Fitting a minibinder to a DUF427 domain

Much of this site on a bacterial DUF427 domain-containing protein consists of strands and loops. Such a surface presents backbone amides and carbonyls among a mixture of oily, polar and charged side chains. A binder must replace the water around the polar groups with hydrogen bonds while fitting the nonpolar ones closely.

Every structure and outcome here is computed, and no binding has been measured.

The target sequence: MGPSTDGHALSRFNVPPGRNGEHPMTYTKEAIKAVTFVRDAIHSPQDVRHFMDIGRPAYTVTATINGKEIARSNRALKVKEVGRGVYDPVLYFVREDVDMSALEATDKTTHCPLKGDTTYFDLNLDGSQQQDAAWSYTQTIDDAGVLKDLIAFDNTCVQIVEHTAS

The starting minibinder: METVELWEVAPLRDASGRVVLRILRDEDGNFYQENLDPNGDYEVFEFRDGSFIVEDHIEKRPVMYVSPERKTYEL

The two are predicted to dock like this:
Amino acid sequence: MGPSTDGHALSRFNVPPGRNGEHPMTYTKEAIKAVTFVRDAIHSPQDVRHFMDIGRPAYTVTATINGKEIARSNRALKVKEVGRGVYDPVLYFVREDVDMSALEATDKTTHCPLKGDTTYFDLNLDGSQQQDAAWSYTQTIDDAGVLKDLIAFDNTCVQIVEHTAS
Amino acid sequence: METVELWEVAPLRDASGRVVLRILRDEDGNFYQENLDPNGDYEVFEFRDGSFIVEDHIEKRPVMYVSPERKTYEL
Repeated sequence: MGPSTDGHALSRFNVPPGRNGEHPMTYTKEAIKAVTFVRDAIHSPQDVRHFMDIGRPAYTVTATINGKEIARSNRALKVKEVGRGVYDPVLYFVREDVDMSALEATDKTTHCPLKGDTTYFDLNLDGSQQQDAAWSYTQTIDDAGVLKDLIAFDNTCVQIVEHTAS
Repeated sequence: METVELWEVAPLRDASGRVVLRILRDEDGNFYQENLDPNGDYEVFEFRDGSFIVEDHIEKRPVMYVSPERKTYEL
């Protein structure tokens, strides 16, 4: 083996597949943790690093404002989204499970490259109004179609509770 | 003491070049993470296409993407 130690050190890190074995290291099981597999992640067509995972809570979810329940569902969807930041999970309710009489649609619209176009609602209850306290994706990208027309609430004014089995 | 042999898939490095997290695999294709920064809080997500995203839960943002071809991209 000729003058390999100087120049050869870098080649050890970049040896082509099939010629080098990776050099395994030994770990205790306590030193490591399994990676989280997101089987059905939905990615933005504009940026693969912008993604969401859509799941279902195991149990009933309620939405309450000022002690008054405005939604209750055993079929809500839970969206976990990663984009420029990690967002808090958002619960989406089918409209049949929401007291829609408490909501008044507004002219506000926004766009999300991962989900589509939103419309917004004011929440009107007991003589008070919370502007833009709910939203719905009324036009979705194809991969986000499961969210179409579902209602999400602003958790700064609406308390969302995922109940547990009893 | 039970041990396992694992191969490095990709490291995450901080600004000083120190490795703060490793993505690892076993012979069967299962993937693991080793958190090397006791003050760090990282989560690795694997996707169906074989790519990974690493989140930093303290900074609340993704910090690394690993493509299916095992190219690493800082975010």

The binder's first, third and fourth strands begin hydrogen-bonded to the target's backbone. Each round alters the template, the best binder so far, and is judged against it. A variant is carried forward only if it improves on the template.

After P62L, the binder is predicted to hold the target more loosely than the template does. Binder Pro62 rests against target Val82 and Gly85, whereas leucine keeps only Val82. The compact ring may fit this surface more closely, at least with its present neighbours.

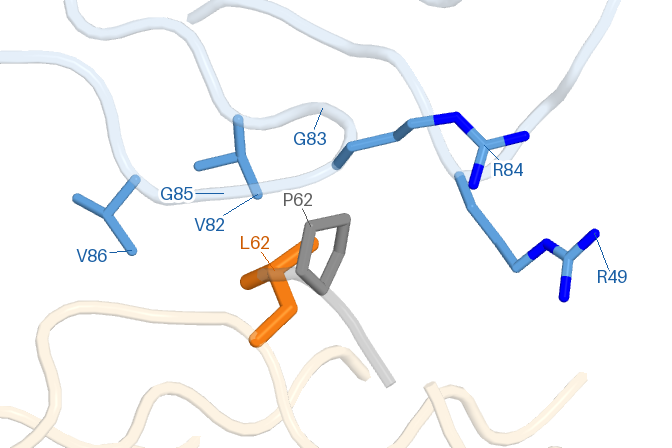
P62L beside target Val82 and Gly85, with the old side chain gray, the new one orange and target residues blue. In every panel, a dashed line is a polar contact in that particular model; a bond that most other predictions lack is treated as absent in the text.

What F31W, Y32R and F47D produce together is much weaker predicted binding, with no reliable placement of the binder. In the template, Phe31 lies on target Val35, Tyr32 on target Ile32 and Lys33, and Phe47 among target Val38, Ala41, His43 and Phe51. Replacing two of these rings with charges plausibly spoils the packing, though the changes cannot be separated.

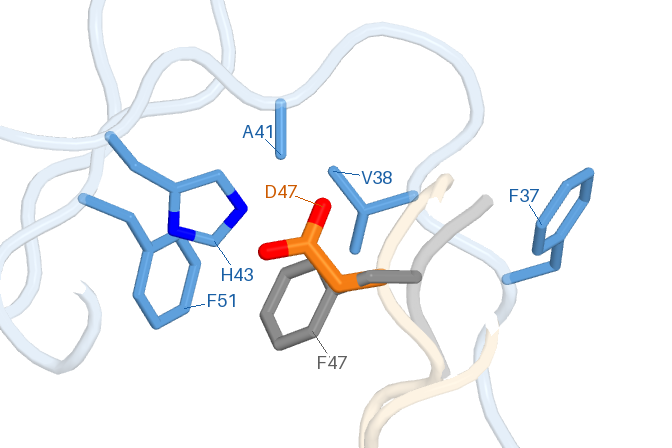
F47D, overlaid on the earlier pose, near target Val38, Ala41, His43 and Phe51.

The R61H variant is expected to bind worse. Binder Arg61 only grazes target Gly85 and Val86, and histidine makes no lasting contact. Binder Arg48 also loses its hydrogen bond to the backbone of target Arg39, so the cost may be indirect.

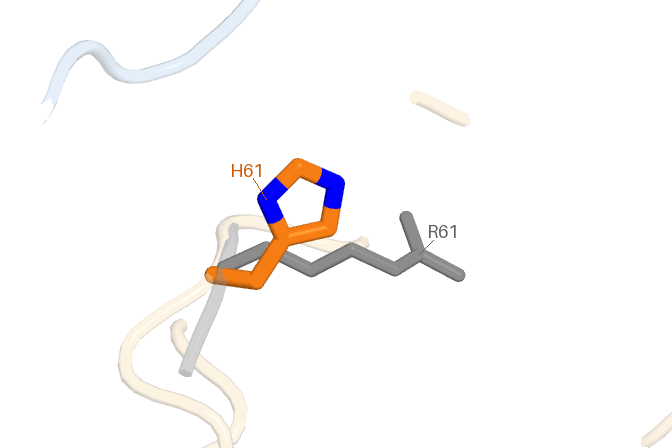
R61H, with the old binder overlaid on the new pose and no target residue near enough to draw.

Taken together, E34P, F47L and K60Q weaken the modelled interaction. Binder Pro34 lacks glutamate's hydrogen bond to target Tyr27, Leu47 keeps only target His43, and Gln60 loses a backbone bond to target Val86. New contacts from binder Asn35 to target Ala31 and Ile32 apparently do not compensate.

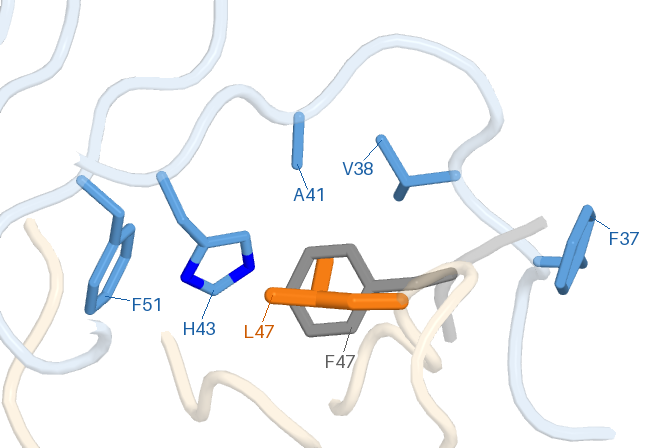
F47L with target Val38, Ala41, His43 and Phe51.

I'd call E2Q, Q33Y and V44L neutral for predicted binding, so the template stays. Binder Gln2 trades a salt bridge with target Lys29 for a backbone bond. Binder Tyr33 and Leu44 keep their backbone bonds to target Lys33 and Thr36, and the tyrosine spreads onto target Ala34 and Val35. Losses elsewhere, including the hydrogen bond from binder Glu43 to target Thr36, may offset the added packing.

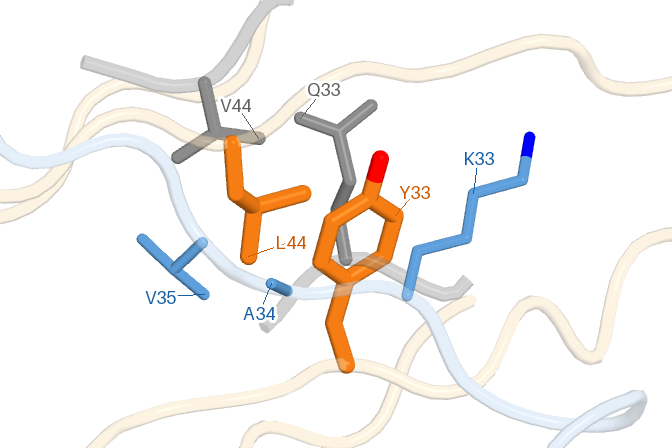
Q33Y and V44L alongside target Lys33, Ala34 and Val35.

With E2W, the binder is computed to hold on about as tightly as the template, which is retained. Tryptophan still leans on target Lys29 but cannot form glutamate's salt bridge. That ion pair seems dispensable, perhaps because water competes for charges near the binder's terminus.

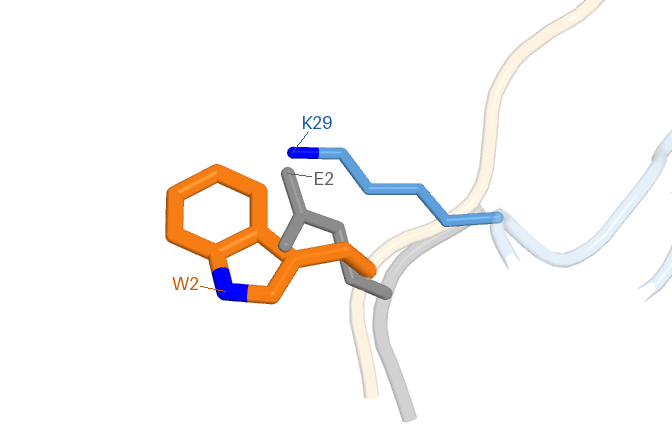
E2W next to target Lys29.

E55Y produces much tighter predicted binding and becomes the template. Binder Glu55 sets a carboxylate against target Val82 and Val86, neither of which can balance its charge. Tyrosine covers both valines and target Gly85, and hydrogen-bonds to the backbone of Val86. A neutral ring with a polar tip likely suits this mixture of hydrocarbon and exposed backbone. Nearby, binder Pro62 moves from target Val82 to Arg49.

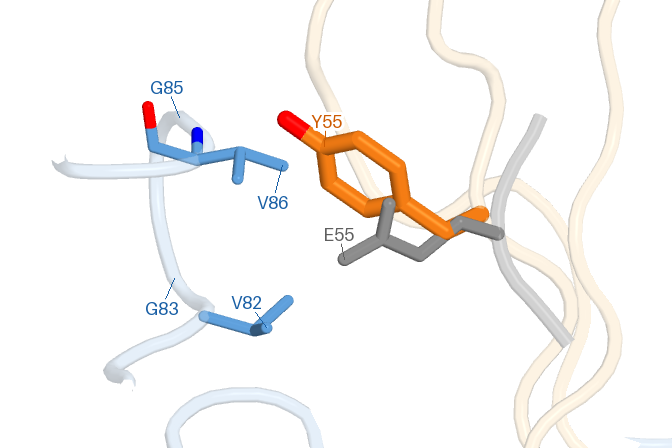
E55Y against target Val82, Gly85 and Val86.

The variant with D14N, E43Q and P62L is predicted to bind better, and all three changes enter the template. Binder position 14 makes no lasting contact in either form, Gln43 preserves the hydrogen bond to target Thr36, and Leu62 merely brushes target Arg49 and the stretch from Val82 to Arg84. Farther off, binder Glu5 and Glu8 gain hydrogen bonds to target Thr26 and Gly21. No single change can take the credit: the leucine that hurt earlier may be tolerated beside Tyr55, or outweighed by its companions.

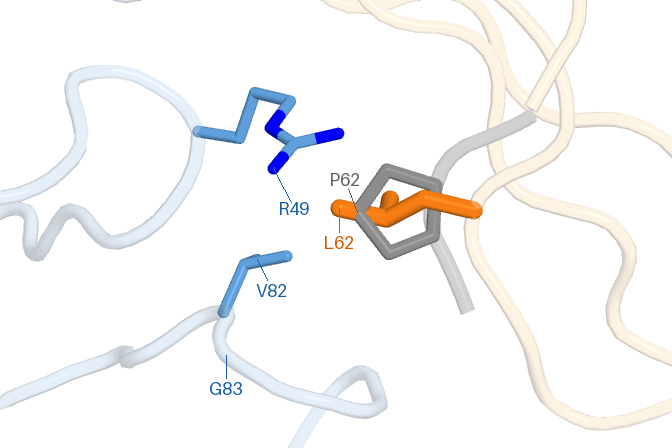
P62L near target Arg49, Val82 and Gly83.

The thing to know about E8R is that it greatly weakens the predicted interaction. Binder Glu8 makes a backbone bond to target Gly21, while arginine lies against target Glu30, with the binder in a different pose. Charge reversal may favor that rearrangement, but a backbone contact alone does not explain the preference for glutamate.

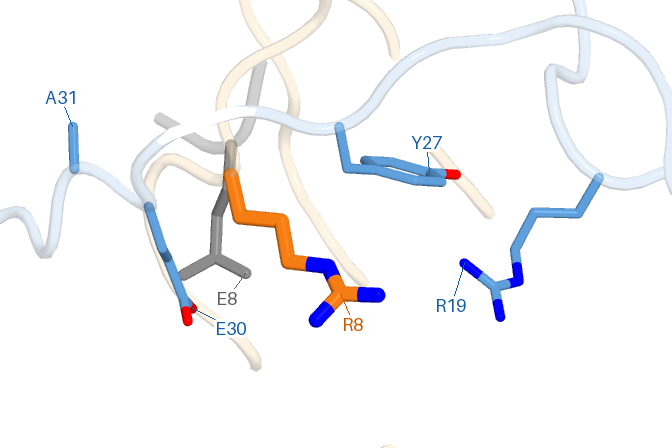
E8R, with the old binder overlaid on the new pose, near target Arg19, Tyr27, Glu30 and Ala31.

I'd count E8Q, Y32W and F47S as a large loss in predicted binding. Binder Gln8 drops the bond to target Gly21, and Ser47 scarcely reaches the target pocket that phenylalanine fills. Binder Trp32 keeps target Ile32 and Lys33 and adds Ala34. The emptied pocket is a likely contributor, though it is not tested alone here.

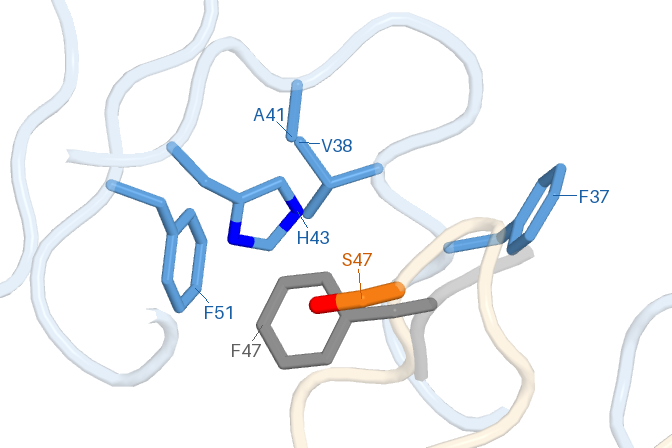
F47S facing target Phe37, Val38, His43 and Phe51.

After D49M, the binder is expected to hold on far more loosely, and no dependable pose emerges. Binder Asp49 has no lasting target contact, so the contacts do not explain this. It may help shape its own loop, just beyond binder Phe47 and Arg48.

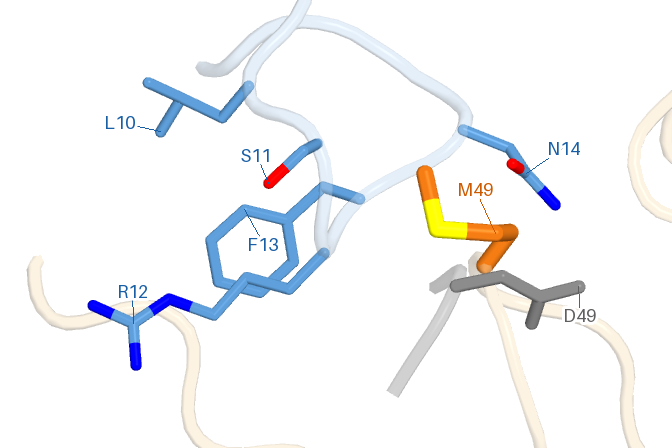
D49M near the target segment from Leu10 to Asn14.

What L62F produces is weaker predicted binding. The ring settles on target Arg49 and Val82, which leucine only brushes, but binder Phe45 loses target Val38 and binder Glu5 loses target Thr26. Extra bulk here may unsettle the fit elsewhere.

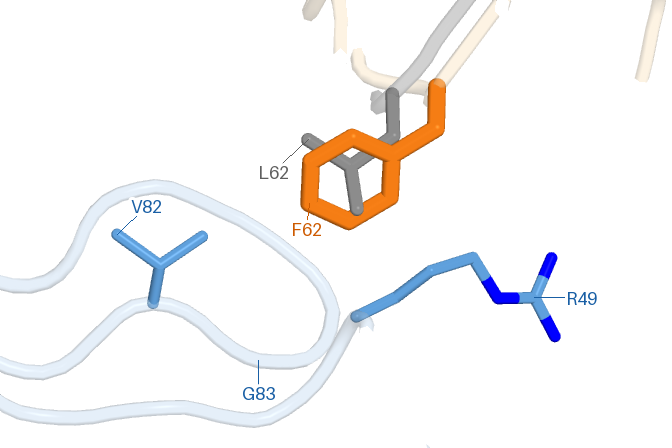
L62F beside target Arg49, Val82 and Gly83.

The variant carrying L6F, F31Y and I53D is modelled as binding far worse. Binder Phe6 still meets target Met25, Tyr27 and Ile32, and Tyr31 still meets target Val35. Binder Asp53, however, exchanges isoleucine's packing on target Arg49 and Phe51 for a salt bridge with that arginine. Putting a charge on a nonpolar patch is a plausible cost, though the other changes may share the blame.

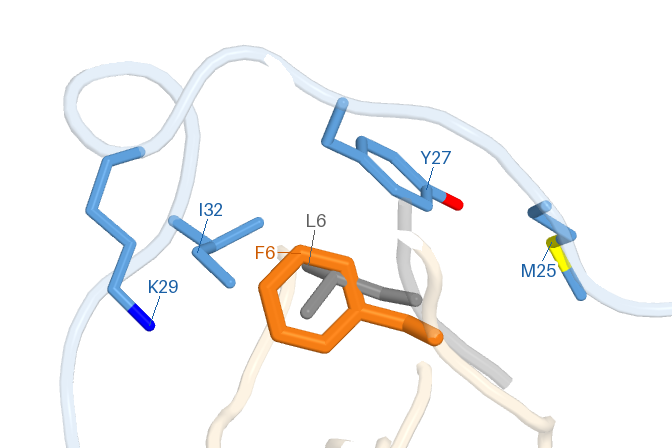
L6F with target Met25, Tyr27, Lys29 and Ile32.

In combination, W7F, E27R and F47I weaken the predicted interaction. Binder Phe7 keeps target Pro24 but loses His23, and Arg27, replacing a residue with no lasting contact, just skims Pro24. Binder Ile47 meets target Val48 and Phe51, leaving Val38, Ala41 and His43. The pose shifts, perhaps because the smaller side chains seat differently.

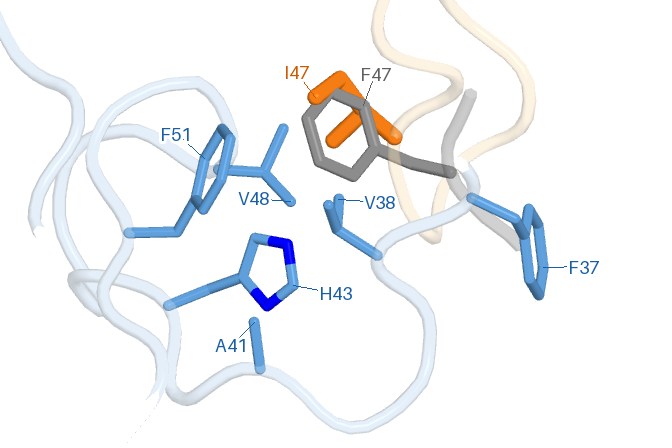
F47I among target Val38, Ala41, His43, Val48 and Phe51.

I'd call Y32R a heavy loss for predicted binding. Binder Tyr32 lies across target Ile32 and Lys33, while arginine keeps only the isoleucine, and contacts along the binder's first strand also slip. A ring can probably rest on lysine's hydrocarbon stem, as tryptophan did too, whereas arginine brings a like charge.

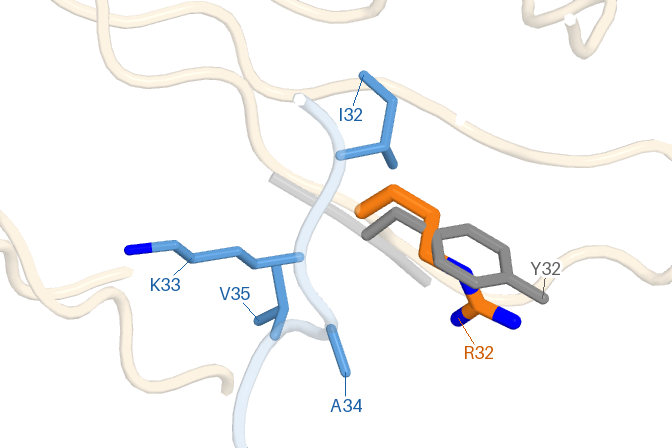
Y32R beside target Ile32 and Lys33.

After E46Y, the binder is predicted to hold on about as tightly as before, and the template stands. Binder position 46 loses its salt bridge to target Arg12 but keeps its packing on target Val35 and Phe37 and its backbone bonds to target Thr36 and Val38. Strand pairing seems to matter more here than charge.

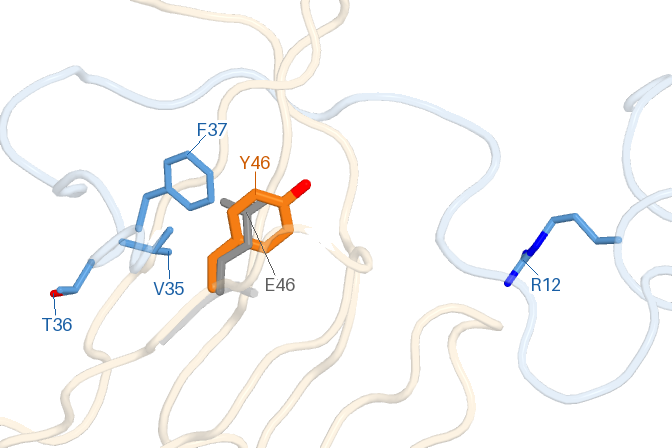
E46Y with target Arg12, Val35, Thr36 and Phe37.

E5N, Q33M and G50I together produce far weaker predicted binding and no trustworthy pose. In the template, Glu5 hydrogen-bonds to target Thr26, Gln33 pairs with the backbone of target Lys33, and Gly50 has no lasting contact. Glycine may permit a bend that isoleucine resists, but the cause remains unresolved.

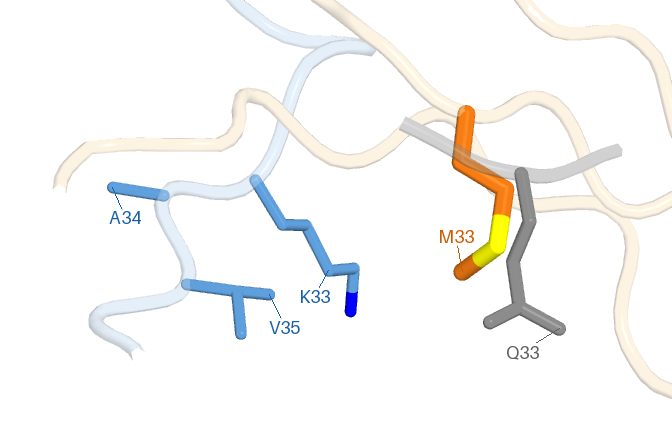
Q33M near target Lys33, Ala34 and Val35.

The F47L variant is computed to bind worse. Leucine keeps target His43 and Phe51 and reaches Val48 and Arg49, but abandons Val38 and Ala41. Binder Arg48 also loses its salt bridge to target Asp40. This isolated change suggests that hydrophobicity is not enough: the pocket seems to need phenylalanine's broad, flat shape, consistent with every other replacement tried there.

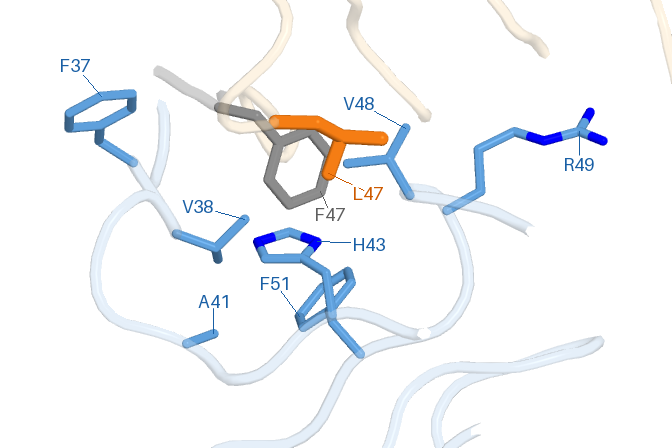
F47L among target Val38, Ala41, His43, Val48, Arg49 and Phe51.

The best design carries D14N, E43Q, E55Y and P62L. It is predicted to bind far better than the starting binder, with a confidently modelled interface.

Its sequence: METVELWEVAPLRNASGRVVLRILRDEDGNFYQENLDPNGDYQVFEFRDGSFIVYDHIEKRLVMYVSPERKTYEL

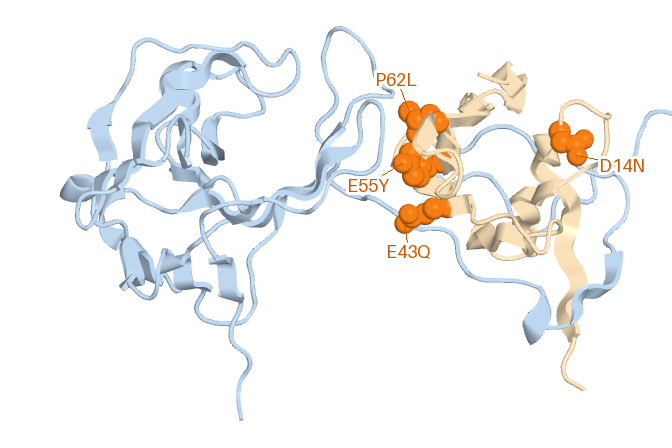
The whole final complex, with the target pale blue, the binder pale orange and side chains that differ from the start as orange spheres.

The predictions favor a binder that pairs backbone with backbone: binder Val4 and Leu6 with target Tyr27 and Met25, binder Phe31 and Gln33 with target Val35 and Lys33, and binder Val44 and Glu46 with target Thr36 and Val38. On that framework they favor aromatic side chains at three binder positions: tyrosine at 55 over target Gly85 and Val86, phenylalanine at 47 among target Val38, Ala41, His43 and Phe51, and tyrosine at 32 across target Ile32 and Lys33. Less certainly, binder position 53 appears to want a nonpolar side chain against target Phe51.

The salt bridges from binder positions 2 and 46 look optional, while the preference at 62 may depend on its neighbours. The predictions discourage arginine at binder positions 8 and 32, smaller side chains at 47, a return to glutamate at 55 and phenylalanine at 62. They also favor keeping binder Asp49 and Arg61, although neither makes much contact with the target.